The starting design is a 119-residue nanobody (VHH) against a thioredoxin protein from Alphaproteobacteria.

Target: MLKKLDQIEEARKLGDPVALERELAANPDNHEARLKLAKILNVEGRRDEAAEHLLQIMRKDRAFDDDGARRQLLQFFEVWGFKDPATVAARRKLSAMLFS

Starting design: EVQLVESGGGLVQPGRSLTLSCAASGFTFRGAKYGWYRQAPGKQRELVAAILDDFTYYADSVKGRFTISRDNAKNSIYLQMNSLRPEDTALYYCARIDYGSGNRKYYYWGQGTQVTVSS

Modelled complex:
């Protein structure tokens, strides 16, 4: 519960998702914008989309923000629950990526 | 600098078990990928098992017989090897894998511990 509230409060500070999508259209490698967008999408309940953005950061730069994309994805899983379909799908993709 | 020290190898009969240990020091243990590799004489080094957080991987040849685990309080990685076979005979290495810019991999290796499975 407290972790879910923390995610909601953080997302409110991150700005307009439409603006972030425009930034990403102009520069798909803007990992900071992509991380922000993922946090907003998560609060909006768009879990699969949020996870995919974090996985995309990891595919290009695992070291970004001190492995921040992976750490953020694990935080989403804590709130979603490990039986949630989005968690199951994203964990499968993450596992394949971690050991490739 | 990361230092990895393996222990627990030895000579055992087929069907018996061994537990390998790998003590890691010199860096933060958190969030790192660790693996057990093995190299038999005349063969290439191969990945046996790997762990990062609660995610694990096993080579098909050891799945169901070997278990990798970690103890964050002891900065240690373990490989429980059950139902050992002669083909498991090898020098076993602990490894840590770090990622740099552009997903460049940096491997840190221990010196290895010998496992011999023989009658």

Both chains are numbered sequentially, without an antibody scheme. The binder's CDR2 lays hydrophobic side chains around target L98 and F99, while its D53 and D54 form salt bridges with target R70 and R91. CDR3 meets the target from M58 to R62.

All structures and effects here are computed: each verdict comes from a model's assessment of a predicted interface, with no experiment behind it. Each design mutates the template, meaning the best design so far.

## Design 1: N103K

Binder N103 hydrogen-bonds to the backbone of target M58, R59 and R62. What happens with lysine?

Result: The mutation is predicted to be severely damaging, and the model cannot place the binder reliably. Lysine probably cannot reproduce the amide's bonds, and it brings positive charge near target arginines.

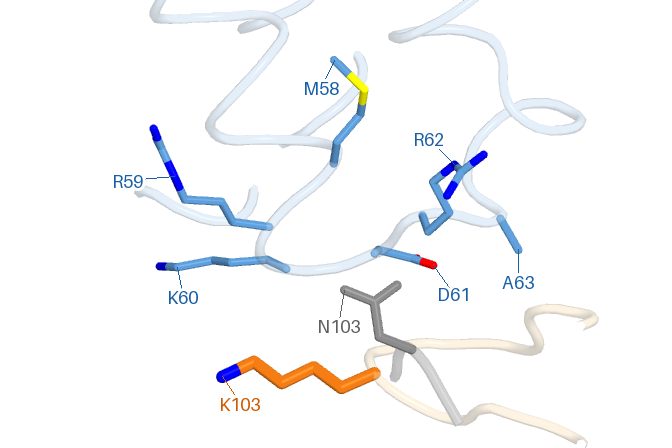
N103K beside target M58 to A63, with the old side chain gray, the new one orange and target residues blue. Throughout, dashed lines are the polar contacts of just the one model drawn; the text goes by what most predictions agree on, which may be fewer bonds.

## Design 2: F29Y

Binder F29, in CDR1, has no lasting target contact. What does adding a hydroxyl do?

Result: F29Y is predicted to be advantageous and enters the template. Y29 only grazes target D66 and D67, though a more polar ring may suit that acidic loop.

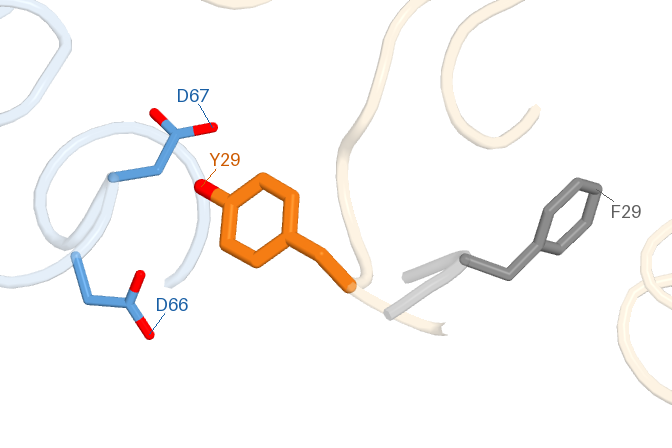
F29Y near target D66 and D67, with the old binder laid onto the new pose.

## Design 3: F55M

Binder F55, in CDR2, rests against target L74, R91, L94, S95, L98 and F99. How does methionine compare?

Result: By the model, this design is less likely to bind. M55 loses target L74 but keeps most other contacts. A flexible chain may fill this helical surface less well than a ring.

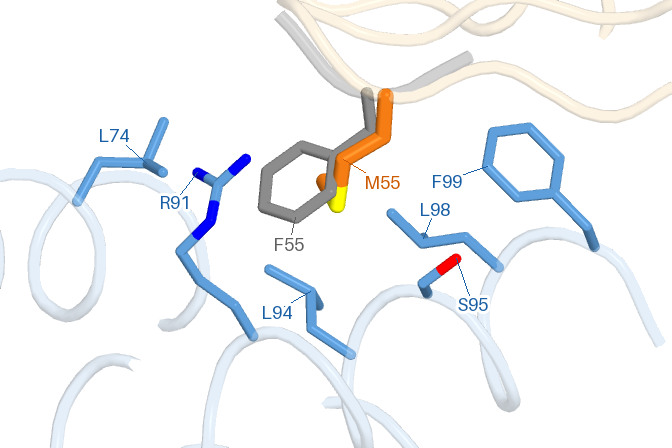
F55M among target L74, R91, L94, S95, L98 and F99.

## Design 4: K33I

Binder K33, in CDR1, hydrogen-bonds to the backbone of target L98 and touches F99. What follows from isoleucine here?

Result: The change is predicted to be advantageous and is carried forward. I33 lies against target L98 and F99, and binder G31 gains a backbone hydrogen bond to target R62. A nonpolar side chain seems to suit this greasy patch better than a charge.

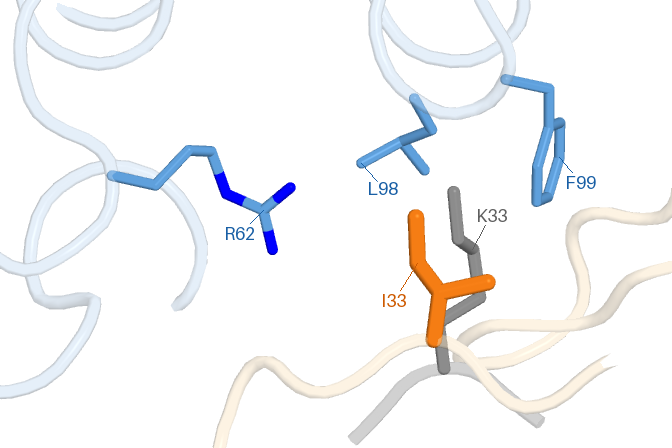
K33I with target R62, L98 and F99.

## Design 5: A32S

Binder A32, in CDR1, makes no consistent target contact. How does serine fare?

Result: It is predicted to be tolerated, and the template stays. S32 also makes no stable contact, which probably explains the lack of effect.

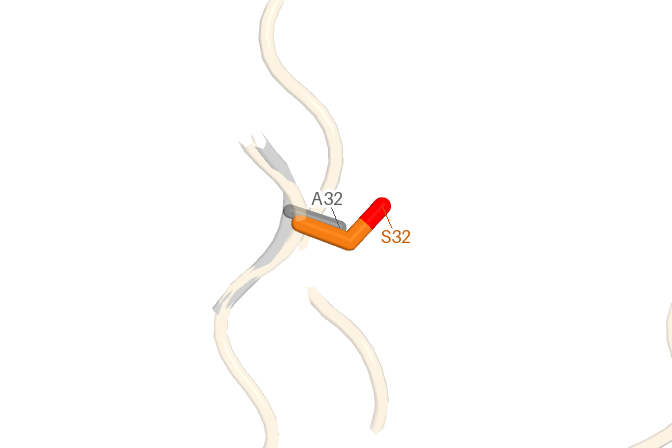
A32S, with no target residue close enough to draw.

## Design 6: Y57H

Binder Y57, in CDR2, leans on target F99. What does histidine do in its place?

Result: The model finds binding about equally likely, so Y57 stays. H57 still meets target F99, suggesting that a smaller ring can serve.

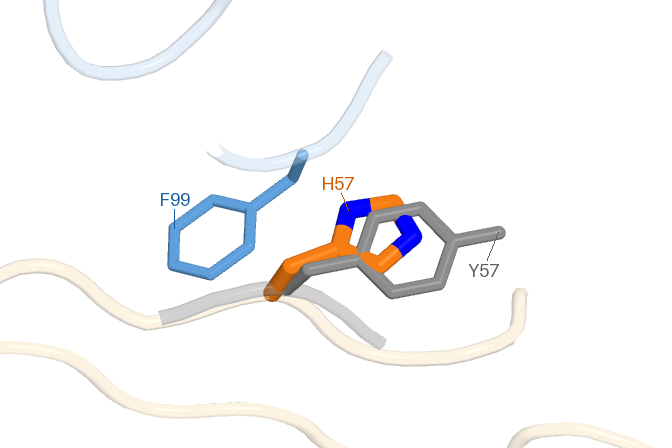
Y57H beside target F99.

## Design 7: I33V and F55W

Binder I33 and F55 share target L98 and F99, and F55 also reaches R91, L94 and S95. What if the first shrinks to valine and the second grows to tryptophan?

Result: The pair is predicted to be highly damaging, with no dependable binding arrangement. Tryptophan may crowd the site, but neither mutation is tested alone.

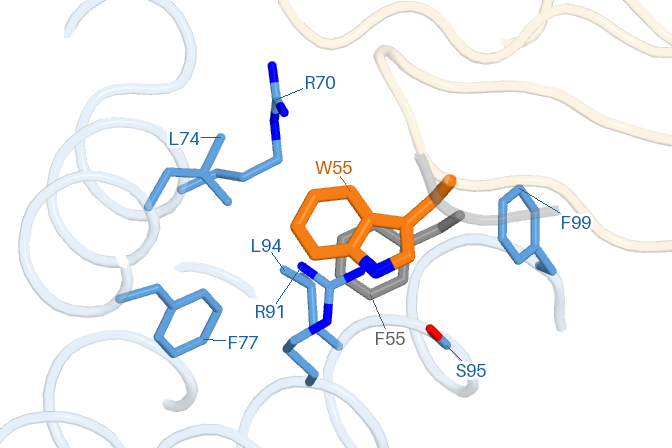
F55W with target R70, L74, F77, R91, L94, S95 and F99.

## Design 8: Y29V and L52W

Binder Y29 brushes target R62, A63, D66 and D67, while binder L52, in CDR2, contacts target R70 and L98. How do valine at 29 and tryptophan at 52 fare?

Result: Binding becomes far less likely, by the model. V29 leaves the interface. W52 adds target L94 and F99, but binder F55 loses target L98 and binder G31 loses its bond to target R62. Contacts gained by binder R30 and Y99 apparently do not compensate. Either mutation could be responsible.

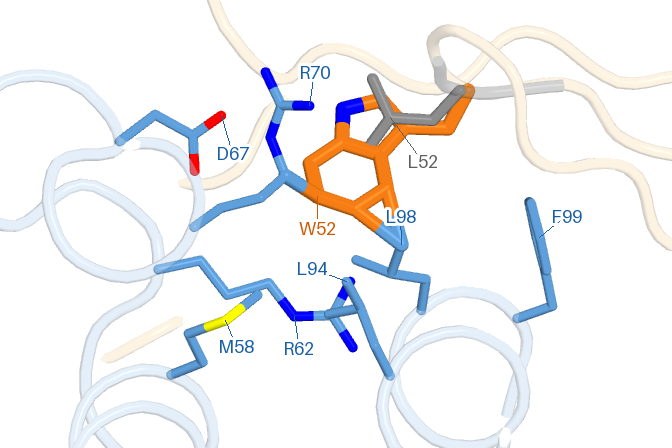
L52W with target residues including R70, L94, L98 and F99.

## Design 9: F55E

Binder F55 touches positively charged target R91 as well as the hydrophobic patch. What does glutamate do here?

Result: It is predicted to be damaging. E55 forms a salt bridge with target R91, but binder D54 loses its own, and position 55 loses target L94 and S95. The design seems to give up packing merely to swap salt bridges.

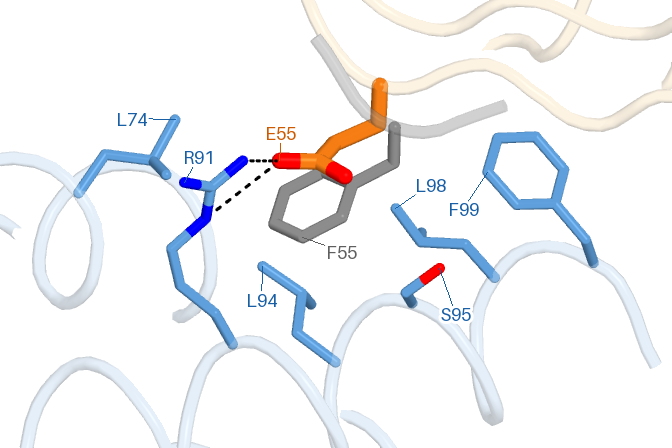
F55E among target L74, R91, L94, S95, L98 and F99.

## Design 10: K105S

Binder K105, in CDR3, hydrogen-bonds to the backbone of the target's last residue, S100. What is the effect of serine?

Result: The model makes this design much less likely to bind. S105 loses contact, presumably being too short, and the bond between binder G31 and target R62 also disappears.

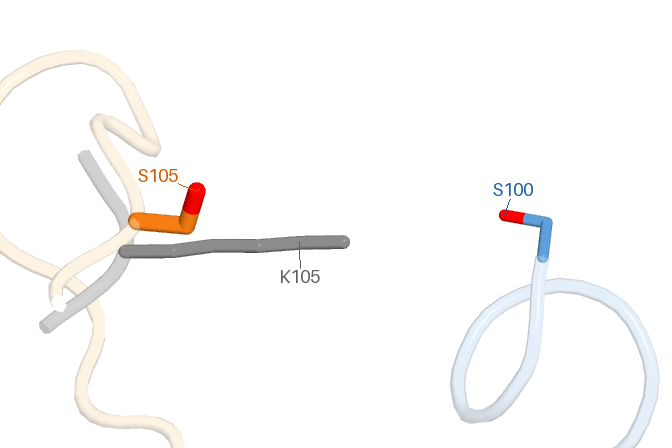
K105S near target S100.

## Design 11: R30S and S101P

Binder R30, in CDR1, skims target D66, R70 and R71, and binder S101, in CDR3, skims target D61 and A63. What happens with serine at 30 and proline at 101?

Result: The pair is predicted to be strongly advantageous and joins the template. S30 hydrogen-bonds to target D66 through its side chain, and to D66 and R70 through its backbone. Binder Y29 settles against target R62 and D66, bonding to the R62 backbone. P101 keeps the same faint contacts. Serine may let CDR1 approach more closely and proline may stiffen CDR3, but their contributions cannot be separated.

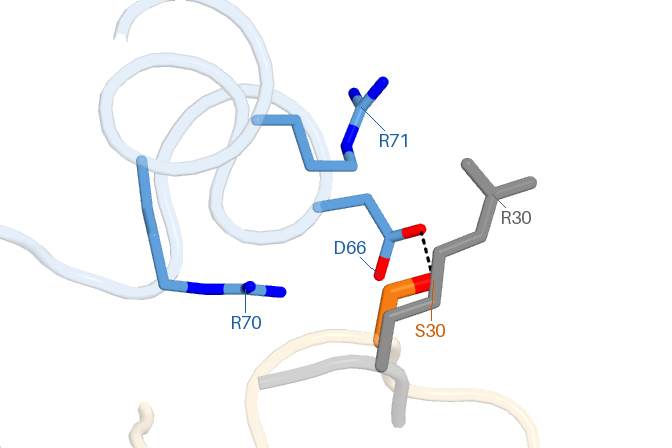
R30S beside target D66, R70 and R71.

## Design 12: Y29F

Binder Y29 now bonds to the backbone of target R62 and contacts R62, D66 and D67. What does removing its hydroxyl do?

Result: The reversal is predicted to be damaging. F29 sits against target A63, D66 and D67 but loses R62, suggesting that the hydroxyl anchors the ring there.

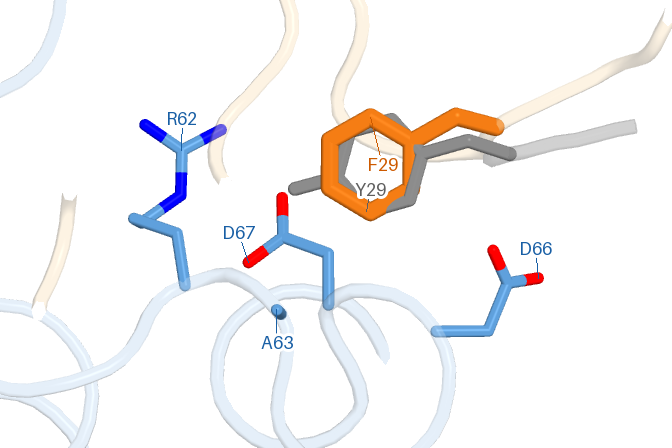
Y29F with target R62, A63, D66 and D67.

## Design 13: Y29F and I33K

Binder Y29 engages the target's R62 loop, and binder I33 touches target F99. What if both revert to their starting residues?

Result: This design is far less likely to bind, by the model. Binder K33 and K105 regain their bonds to the target backbone, but F29 loses contact and S30 loses its hydrogen bonds. The drop exceeds that of Y29F alone, implying that lysine at 33 adds to the harm.

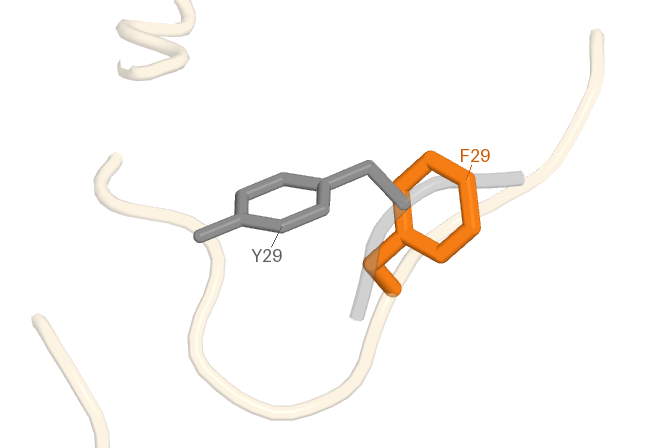
Y29F, with the old binder laid onto the new pose and no target residue close enough to draw.

## Design 14: Y57E

Binder Y57 still rests on target F99. How does glutamate compare?

Result: Y57E is predicted to be very damaging, and no trustworthy complex emerges. Since histidine is tolerated, the likely problem is a negative charge replacing a ring beside a hydrophobic residue.

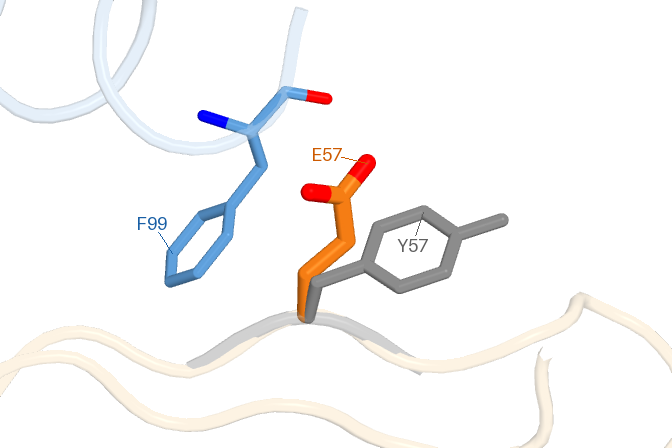
Y57E near target F99, with the variant laid onto the earlier design's pose.

## Design 15: G31I and Y99L

Binder G31 bonds to target R62 through its backbone, and binder Y99, in CDR3, lies against the same arginine. What do isoleucine at 31 and leucine at 99 do?

Result: Together they are predicted to be severely damaging, leaving the binder's placement uncertain. Isoleucine may not fit where glycine does, or target R62 may need an aromatic partner.

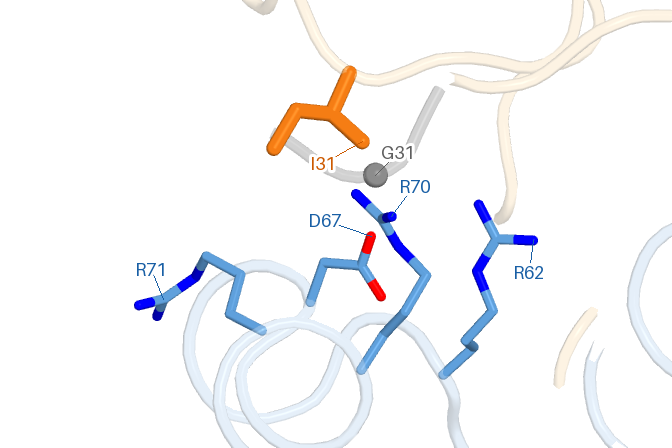
G31I with target R62, D67, R70 and R71.

## Design 16: Y99F

Binder Y99 contacts target R62. What changes with phenylalanine?

Result: The swap is predicted to be tolerated, and the template keeps tyrosine. The new ring still meets target R62, so the hydroxyl appears dispensable.

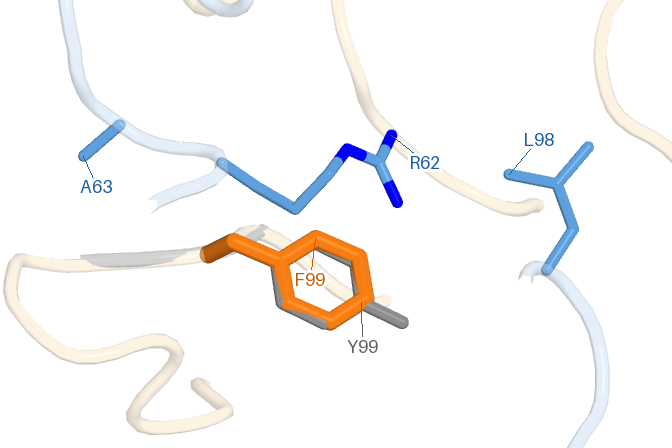
Y99F with target R62, A63 and L98.

## Design 17: G100N

Binder G100, in CDR3, lightly touches target D61 and A63. How does asparagine fare?

Result: Modelled binding becomes much less likely. N100 keeps those light contacts and binder I33 gains target L98, but binder Y29 loses its hold on target R62 and D66. Glycine may permit a CDR3 shape that lets CDR1 seat.

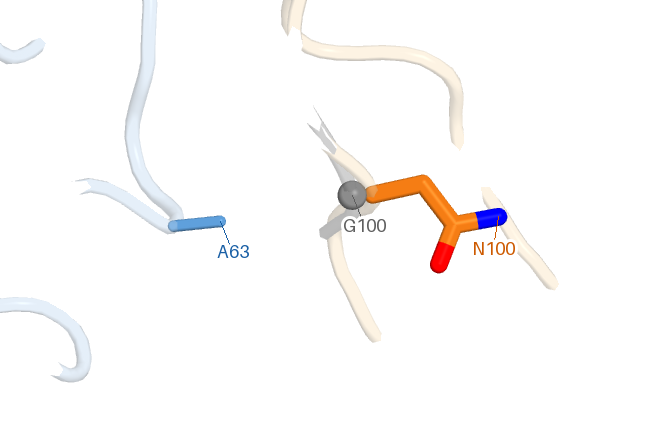
G100N beside target A63.

## What the target wants

The best overall is design 11, carrying F29Y, R30S, K33I and S101P. By the model, it is far more likely to bind than the start.

Final design: EVQLVESGGGLVQPGRSLTLSCAASGFTYSGAIYGWYRQAPGKQRELVAAILDDFTYYADSVKGRFTISRDNAKNSIYLQMNSLRPEDTALYYCARIDYGPGNRKYYYWGQGTQVTVSS

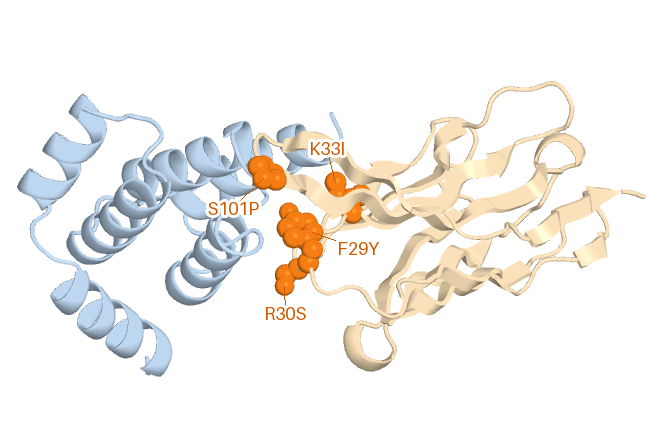
The final complex, with the target pale blue, the binder pale orange and side chains that differ from the start as orange spheres.

Against the hydrophobic patch around target L98 and F99, the predictions favor binder isoleucine at 33, phenylalanine at 55 and a ring at 57, alongside A50 and L52. Binder D53 and D54, never mutated, pair with target R70 and R91.

Around target R62 and D66, they favor hydrogen bonds from binder Y29, S30, the G31 backbone and N103, with an aromatic ring at 99 and glycine at 100. S30 is supported only together with P101. Lysine is preferred to serine at binder 105, although its hydrogen bond is absent from the final interface.

The predictions disfavor lysine at binder 33 or 103, glutamate at 55 or 57, and methionine at 55. Added bulk at 31, 52 or 55 is also suspect, though it appears only in paired mutations.